Substitutions in a nanobody against arsenate reductase ArsC

The target was arsenate reductase ArsC from Methanoregula.

Target sequence: MKTVLFICSFNSVRSQIAEGLLNTRCPDRYRAFSAGVAPGGLSPHAVAVMDDVGIDISLQKSKKLTVFSTTRFDYIITMCDHVKLAAATSFPSGGTRVHRHFDTPSEVREDKTAILTDFRTLRDDIDAWLTKIFPDCPKQGT

Starting nanobody (both chains numbered sequentially, not by an antibody scheme): DVQLQASGGGSVQAGGSLRLSCVASQNISIFDIVGWYRQVPGSQRERVALIYDERPRYAGSVEGRFTISRDNAKNSIYLQMNNLKPEDSAVYYCRAWNYGSYWGQGTQVTVSS

Modelled complex:
Amino acid sequence: MKTVLFICSFNSVRSQIAEGLLNTRCPDRYRAFSAGVAPGGLSPHAVAVMDDVGIDISLQKSKKLTVFSTTRFDYIITMCDHVKLAAATSFPSGGTRVHRHFDTPSEVREDKTAILTDFRTLRDDIDAWLTKIFPDCPKQGT
Amino acid sequence: DVQLQASGGGSVQAGGSLRLSCVASQNISIFDIVGWYRQVPGSQRERVALIYDERPRYAGSVEGRFTISRDNAKNSIYLQMNNLKPEDSAVYYCRAWNYGSYWGQGTQVTVSS
């Protein structure tokens, strides 16, 4: 079992989606966690689009990197440019380092359908990216 | 702060029905998502049902038997529970959230066989 930490700025959207996807895709090989520099709470839109693919992330928590200050991870994965230095400082001897910046969609919209469409695109982009990082976890329709 | 008060729990025989209510201290129309969760002592809390964008969504174990609804005019969230089974026995918690999350204190449901 290998441990994976996903990091984004707020631990609200990107890292929460990645945590949910990997824990569902390969629960026998990987244990995923997530954290942020400035936790902003779990996004209800992220919950909705993950539920669309049968994954319940609604009890996942938005949390600071410091909750893992004594934990070692096999993978440290940063999902926005702003957190690379904080991740390197917080986990100087962490395992494999992976980085890819994702933009979080705007929530300044009057139409929740448009918000959901953007969040679905982000979810699918993250899912495709996880397939490249973890090729020993082939997609199986979820 | 928003306060949620859950009620309507009780004891019922298997096959029976209960209706849970959750009243918010403020206008619940501000929340993108509302829901019901349940917890058996010694276990983690689990999702039962939620509403996002007026669309209800259910855990597989309760689909077809439970109905979640919200009434924004009454600041209330409901869970109609039909055909109850002993495994539905738990403390039920309502929840309303955007990014911050508010929980009710819980109401006990006990289903005897």

Every structure and binding outcome described here was computed, and none was measured.

1. The first design combined I30R and I33L in CDR1 with G100D in CDR3. Nanobody I33 had packed against target P44 and V47, while I30 and G100 had made no steady contact. The variant was predicted to be a stronger binder than the starting design, and all three substitutions were carried forward. L33 touched the same residues as I33, and neither R30 nor D100 engaged the target steadily, so the contacts did not explain the gain or show which substitution supplied it.

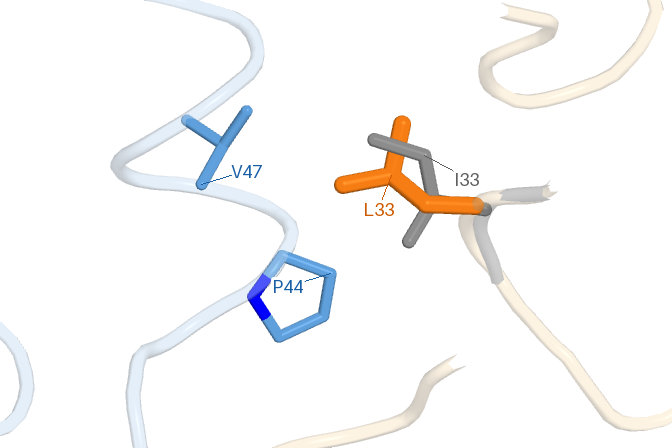
I33L is shown with the old side chain in gray, the new one in orange, and target P44 and V47 in blue. The close-ups each come from a single predicted structure, whose polar contacts are dashed; the text goes by what most predictions agree on, which may be fewer bonds.

2. Y52L replaced a CDR2 tyrosine that had lain against target P44, H45, A48 and L116 and hydrogen-bonded to H45. Under this substitution, predicted binding was far worse than for the best design so far. L52 reached only A48, and a new salt bridge between nanobody R55 and target D52 did not compensate. Leucine is hydrophobic, but it probably lacked the length and flat face to cover this patch, and it has no hydroxyl to offer the histidine.

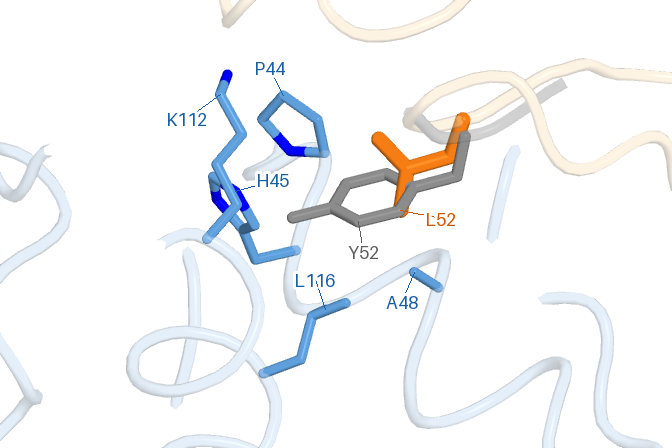
Y52L is shown with target P44, H45, A48, K112 and L116.

3. D53T changed a CDR2 aspartate that had rested against target K112. Set against the best design so far, the variant was about equal in predicted binding, and it was not kept. T53 still touched K112, while nanobody R57 lost its hydrogen bond to the backbone of target A48. A negative charge at position 53 seemed dispensable, despite the neighboring lysine.

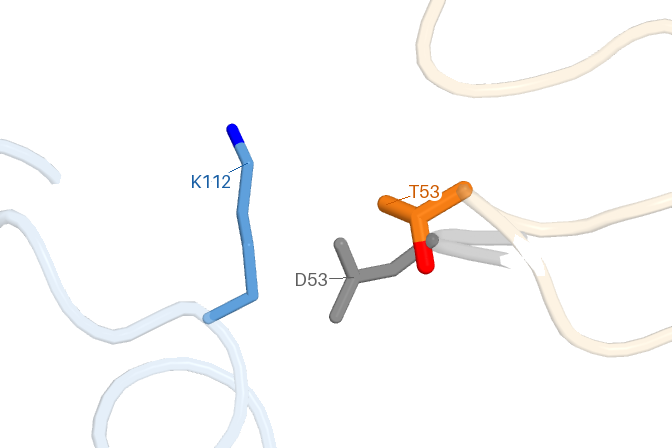
D53T is shown beside target K112.

4. D32S, Y52F and Y99R were made together. Nanobody D32 had touched target P44 and formed a salt bridge with K112, and Y52 had hydrogen-bonded to target H45. In CDR3, Y99 had packed against target S12, G41, L42, S43, P44 and E107, with a hydrogen bond to E107. The variant was modelled as a weaker binder than the best design so far. S32 lost the salt bridge, F52 kept the packing without the hydrogen bond, and nanobody D53 left K112. R99 gained a salt bridge to E107 and hydrogen bonds to S12 and the target G40 backbone, but packed only against G41 and S43. The new polar contacts apparently did not repay the combined losses.

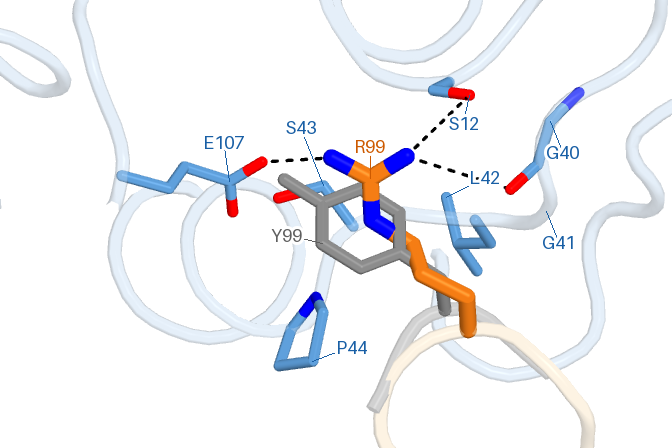
Y99R is shown with target S12, G40 through P44, and E107.

5. D32E lengthened the CDR1 side chain that had touched target P44 and paired with K112. Under this substitution, predicted binding was essentially unaffected, and D32 stayed. E32 preserved both interactions and also reached target H45. Either acid could apparently serve the lysine, and the added contact brought no evident benefit.

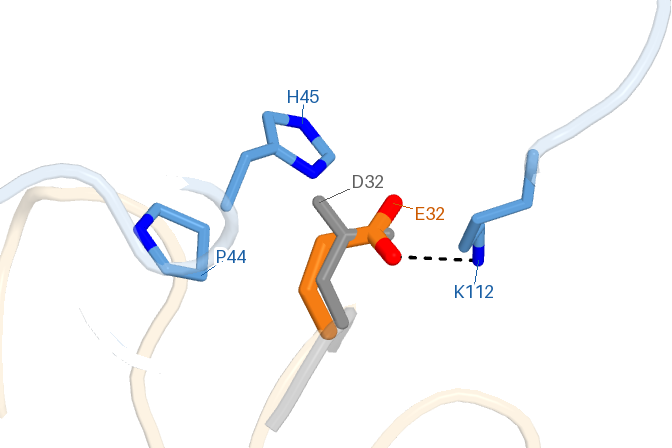
D32E is shown with target P44, H45 and K112.

6. Y99S removed the ring that had lain along target G41 through P44 and reached S12 and E107. Compared with the best design so far, the variant was inferior in computed binding. S99 only grazed target G40, G41, L42 and P44, and the hydrogen bond to E107 was gone. A hydroxyl alone was probably insufficient without the ring to supply packing and reach.

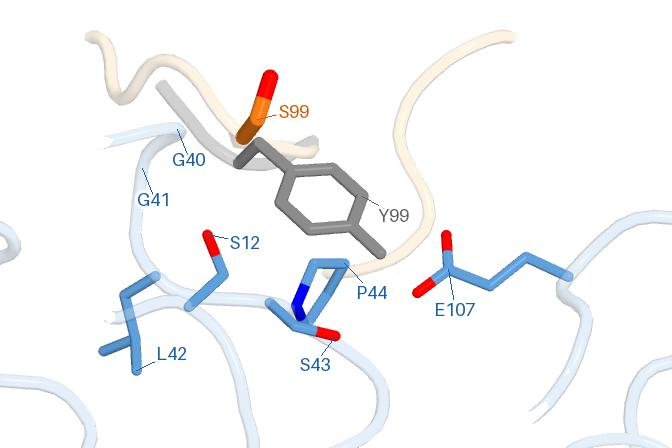
Y99S is shown with target S12, G40 through P44, and E107.

7. Y52T put a small, branched residue in place of the tyrosine covering target P44, H45, A48 and L116. This variant was predicted to be a much weaker binder than the best design so far. T52 barely reached A48, and nanobody Y99 lost contact with target S12. Elsewhere, nanobody E54 gained packing against target L116 and a salt bridge to R120, and nanobody R55 paired with target D52. As with leucine, new charge pairs seemed a poor exchange for aromatic packing.

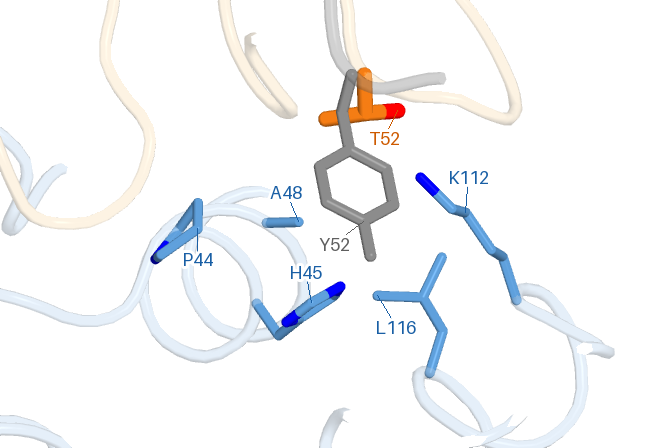
Y52T is shown with target P44, H45, A48, K112 and L116.

8. The next design combined Y52W, R55Y and Y99M. Nanobody Y52 had covered the patch around target H45, Y99 had spanned the site between target S12 and E107, and R55 had lacked a steady partner. Under these substitutions, modelled binding was far worse. W52 kept packing against target H45, A48 and L116 but lost P44 and the hydrogen bond. M99 packed only against target G41 and S43, and Y55 found no lasting contact. Both tyrosine replacements plausibly contributed, though their shares could not be separated.

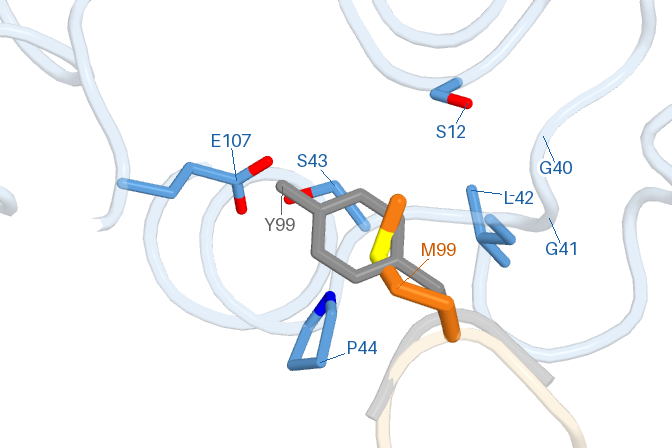
Y99M is shown with target S12, G40 through P44, and E107.

9. W97L replaced a CDR3 tryptophan that had leaned on target S58. Set against the best design so far, the variant was superior in predicted binding, and L97 was carried forward. The leucine packed against target P44 instead. In this model, nanobody Y99 also made a backbone-to-backbone hydrogen bond with target L42 and a hydrogen bond to S43. The smaller nonpolar side chain may have suited the proline and let CDR3 settle against the target loop.

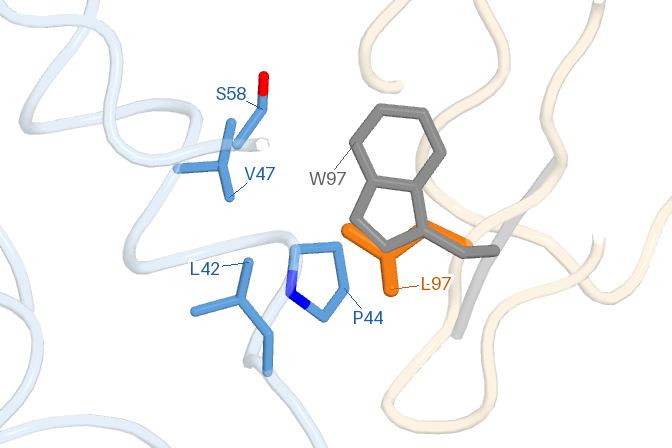
W97L is shown with target L42, P44, V47 and S58.

10. Y52I, R57I and Y99T were tried together. The tyrosines had occupied their sites at target H45 and the G41 to S43 loop. Nanobody R57 had formed salt bridges with target D51 and D52 and a hydrogen bond to the A48 backbone. The variant was computed to be a far weaker binder than the best design so far. I52 packed against target P44, V47 and A48, I57 merely rested on D51, and T99 brushed target G40 and G41. Nanobody D53 gained a hydrogen bond to H45, while D32 lost its packing against target K112. Shortening three well-connected side chains probably removed too much at once.

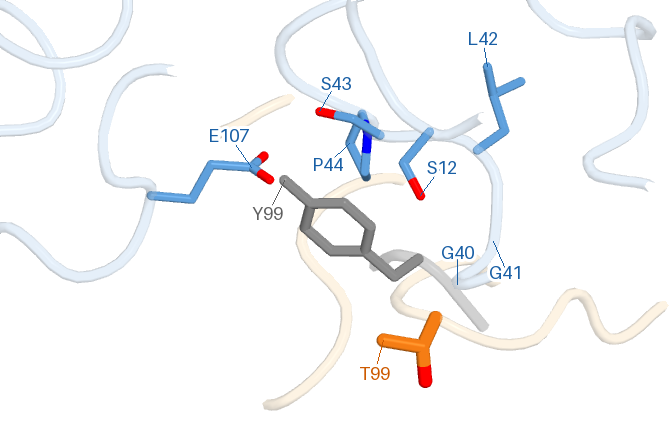
Y99T is shown with target S12, G40 through P44, and E107.

11. This design carried D53Q, R95S and Y99T. Nanobody D53 had touched target K112, R95 had hydrogen-bonded to the target S58 backbone, and Y99 had lined the G41 to S43 loop. With these substitutions, binding was expected to be far worse. Q53 still touched K112, but S95 had no steady contact and T99 only skimmed the loop. The nanobody shifted, making some new contacts but separating its D32 from K112 and its L33 from target P44, and bringing its R57 near the like-charged target R120. Losing the CDR3 attachments may have allowed the slip.

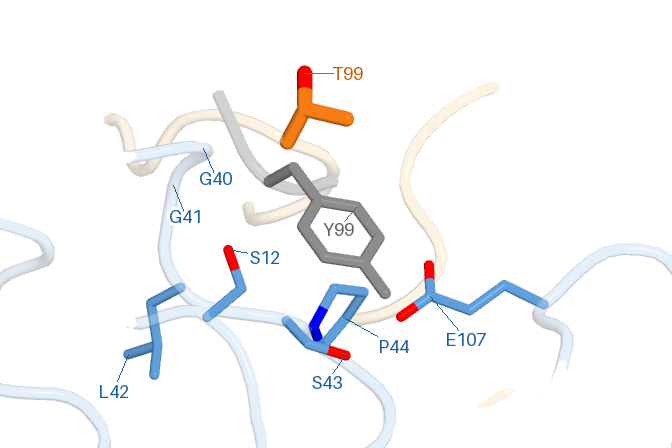
Y99T is shown among target S12, G40 through P44, and E107.

12. Y52D, D53Q and Y99V replaced residues that had contacted the target's H45 patch, K112 and G41 to S43 loop, respectively. Compared with the best design so far, the variant was greatly inferior in predicted binding. It could not be placed reliably on the target, so no new contacts could be read. Loss of both aromatic rings was a plausible cause, given the earlier single substitutions.

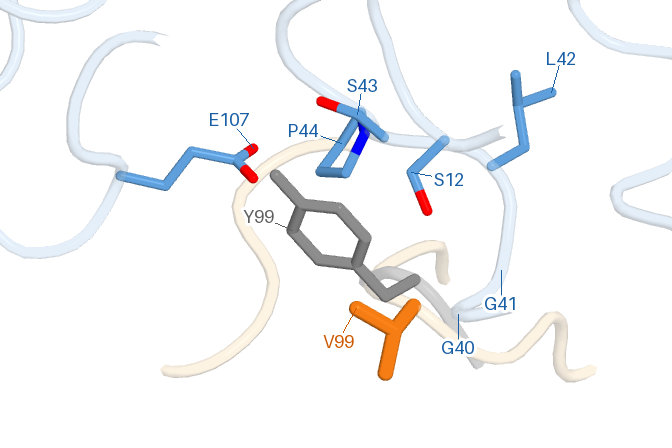
Y99V is shown with target S12, G40 through P44, and E107.

13. L50I, Y52W and R95Q came next. Nanobody L50 had lightly touched target V47, Y52 had packed around and hydrogen-bonded to target H45, and R95 had bonded to the target S58 backbone. The variant was predicted to be a much weaker binder than the best design so far. Its position on the target was too uncertain for contacts to explain the result. This design and design 8 shared Y52W, but neither tested it alone.

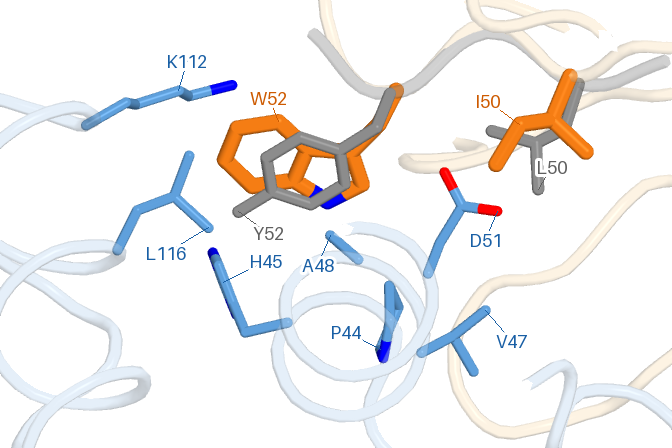
Y52W and L50I are shown with target P44, H45, V47, A48, D51, K112 and L116.

14. D32S, L97R and Y99V changed three residues that had all touched target P44. Nanobody D32 had also paired with target K112, and Y99 had hydrogen-bonded to target L42, S43 and E107. Under these substitutions, computed binding was far worse, and no dependable arrangement of the complex emerged. Removing an acid and a ring while adding a charge beside the proline could each have hurt.

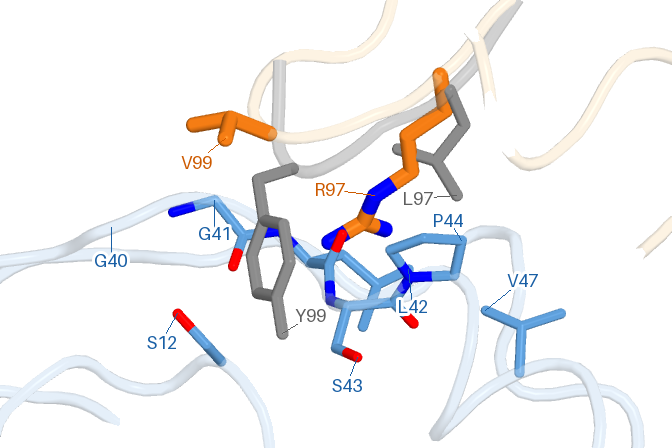
Y99V and L97R are shown with the variant laid onto the earlier design's pose, near target S12, G40 through P44, and V47.

15. R57Y, N98F and Y99M were combined. Nanobody R57 had paired with target D51 and D52, N98 had grazed target P44, and Y99 had filled the site beside target E107. Set against the best design so far, the variant was far inferior in modelled binding. Y57 touched D51 and hydrogen-bonded to D52 but could not form salt bridges. F98 had no steady partner, and M99 barely met target G40, G41 and L42. The new rings apparently could not replace the lost charge pairing and tyrosine contacts.

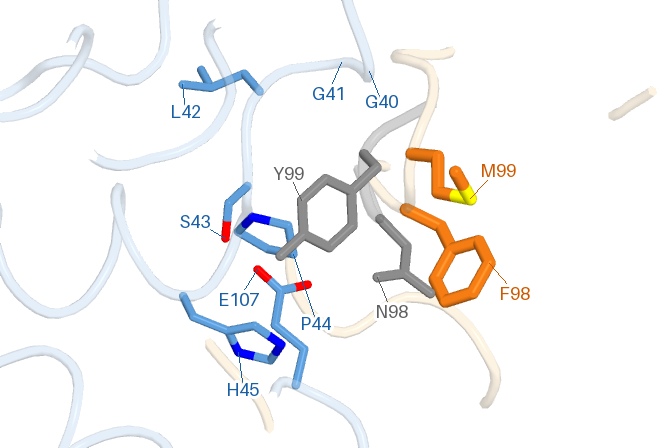
Y99M and N98F are shown with target G40 through H45 and E107.

The best design overall was design 9, which carried I30R, I33L, W97L and G100D and was predicted to bind far better than the starting nanobody, with a confidently modelled interface.

Final sequence: DVQLQASGGGSVQAGGSLRLSCVASQNISRFDLVGWYRQVPGSQRERVALIYDERPRYAGSVEGRFTISRDNAKNSIYLQMNNLKPEDSAVYYCRALNYDSYWGQGTQVTVSS

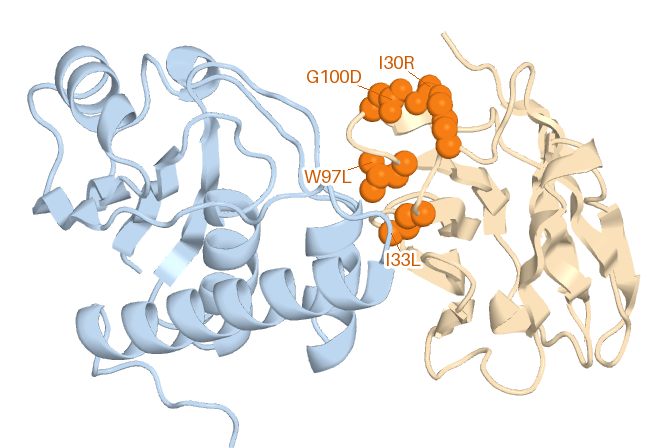
The whole final complex is shown with the target in pale blue, the nanobody in pale orange, and the side chains that differ from the start as orange spheres.

Against this target, the predictions favored a binder built around two tyrosines. Y52 covered target P44, H45, A48 and L116, while Y99 lay along the target's G41 to S43 loop and hydrogen-bonded to E107. Every design that replaced either fared worse, although only Y52L, Y52T and Y99S were tested alone. Near target P44, the predictions favored moderately sized nonpolar side chains: leucine outperformed tryptophan at binder position 97, and leucine or isoleucine made the same contacts at 33.

The favored design also kept polar partners around this core. Binder R57 paired with target D51 and D52, binder R95 held the target S58 backbone, and an acid at binder position 32 met target K112. These interactions were only disrupted in combined designs, so their individual worth remained uncertain. The binder's framework contacts went untested: R47 with target D51 and D56, Y37 with S58 and L59, and W103 with L59. D32E and D53T were tolerated without gain. Above all, the predictions argued against shrinking either tyrosine, even when new salt bridges appeared in return.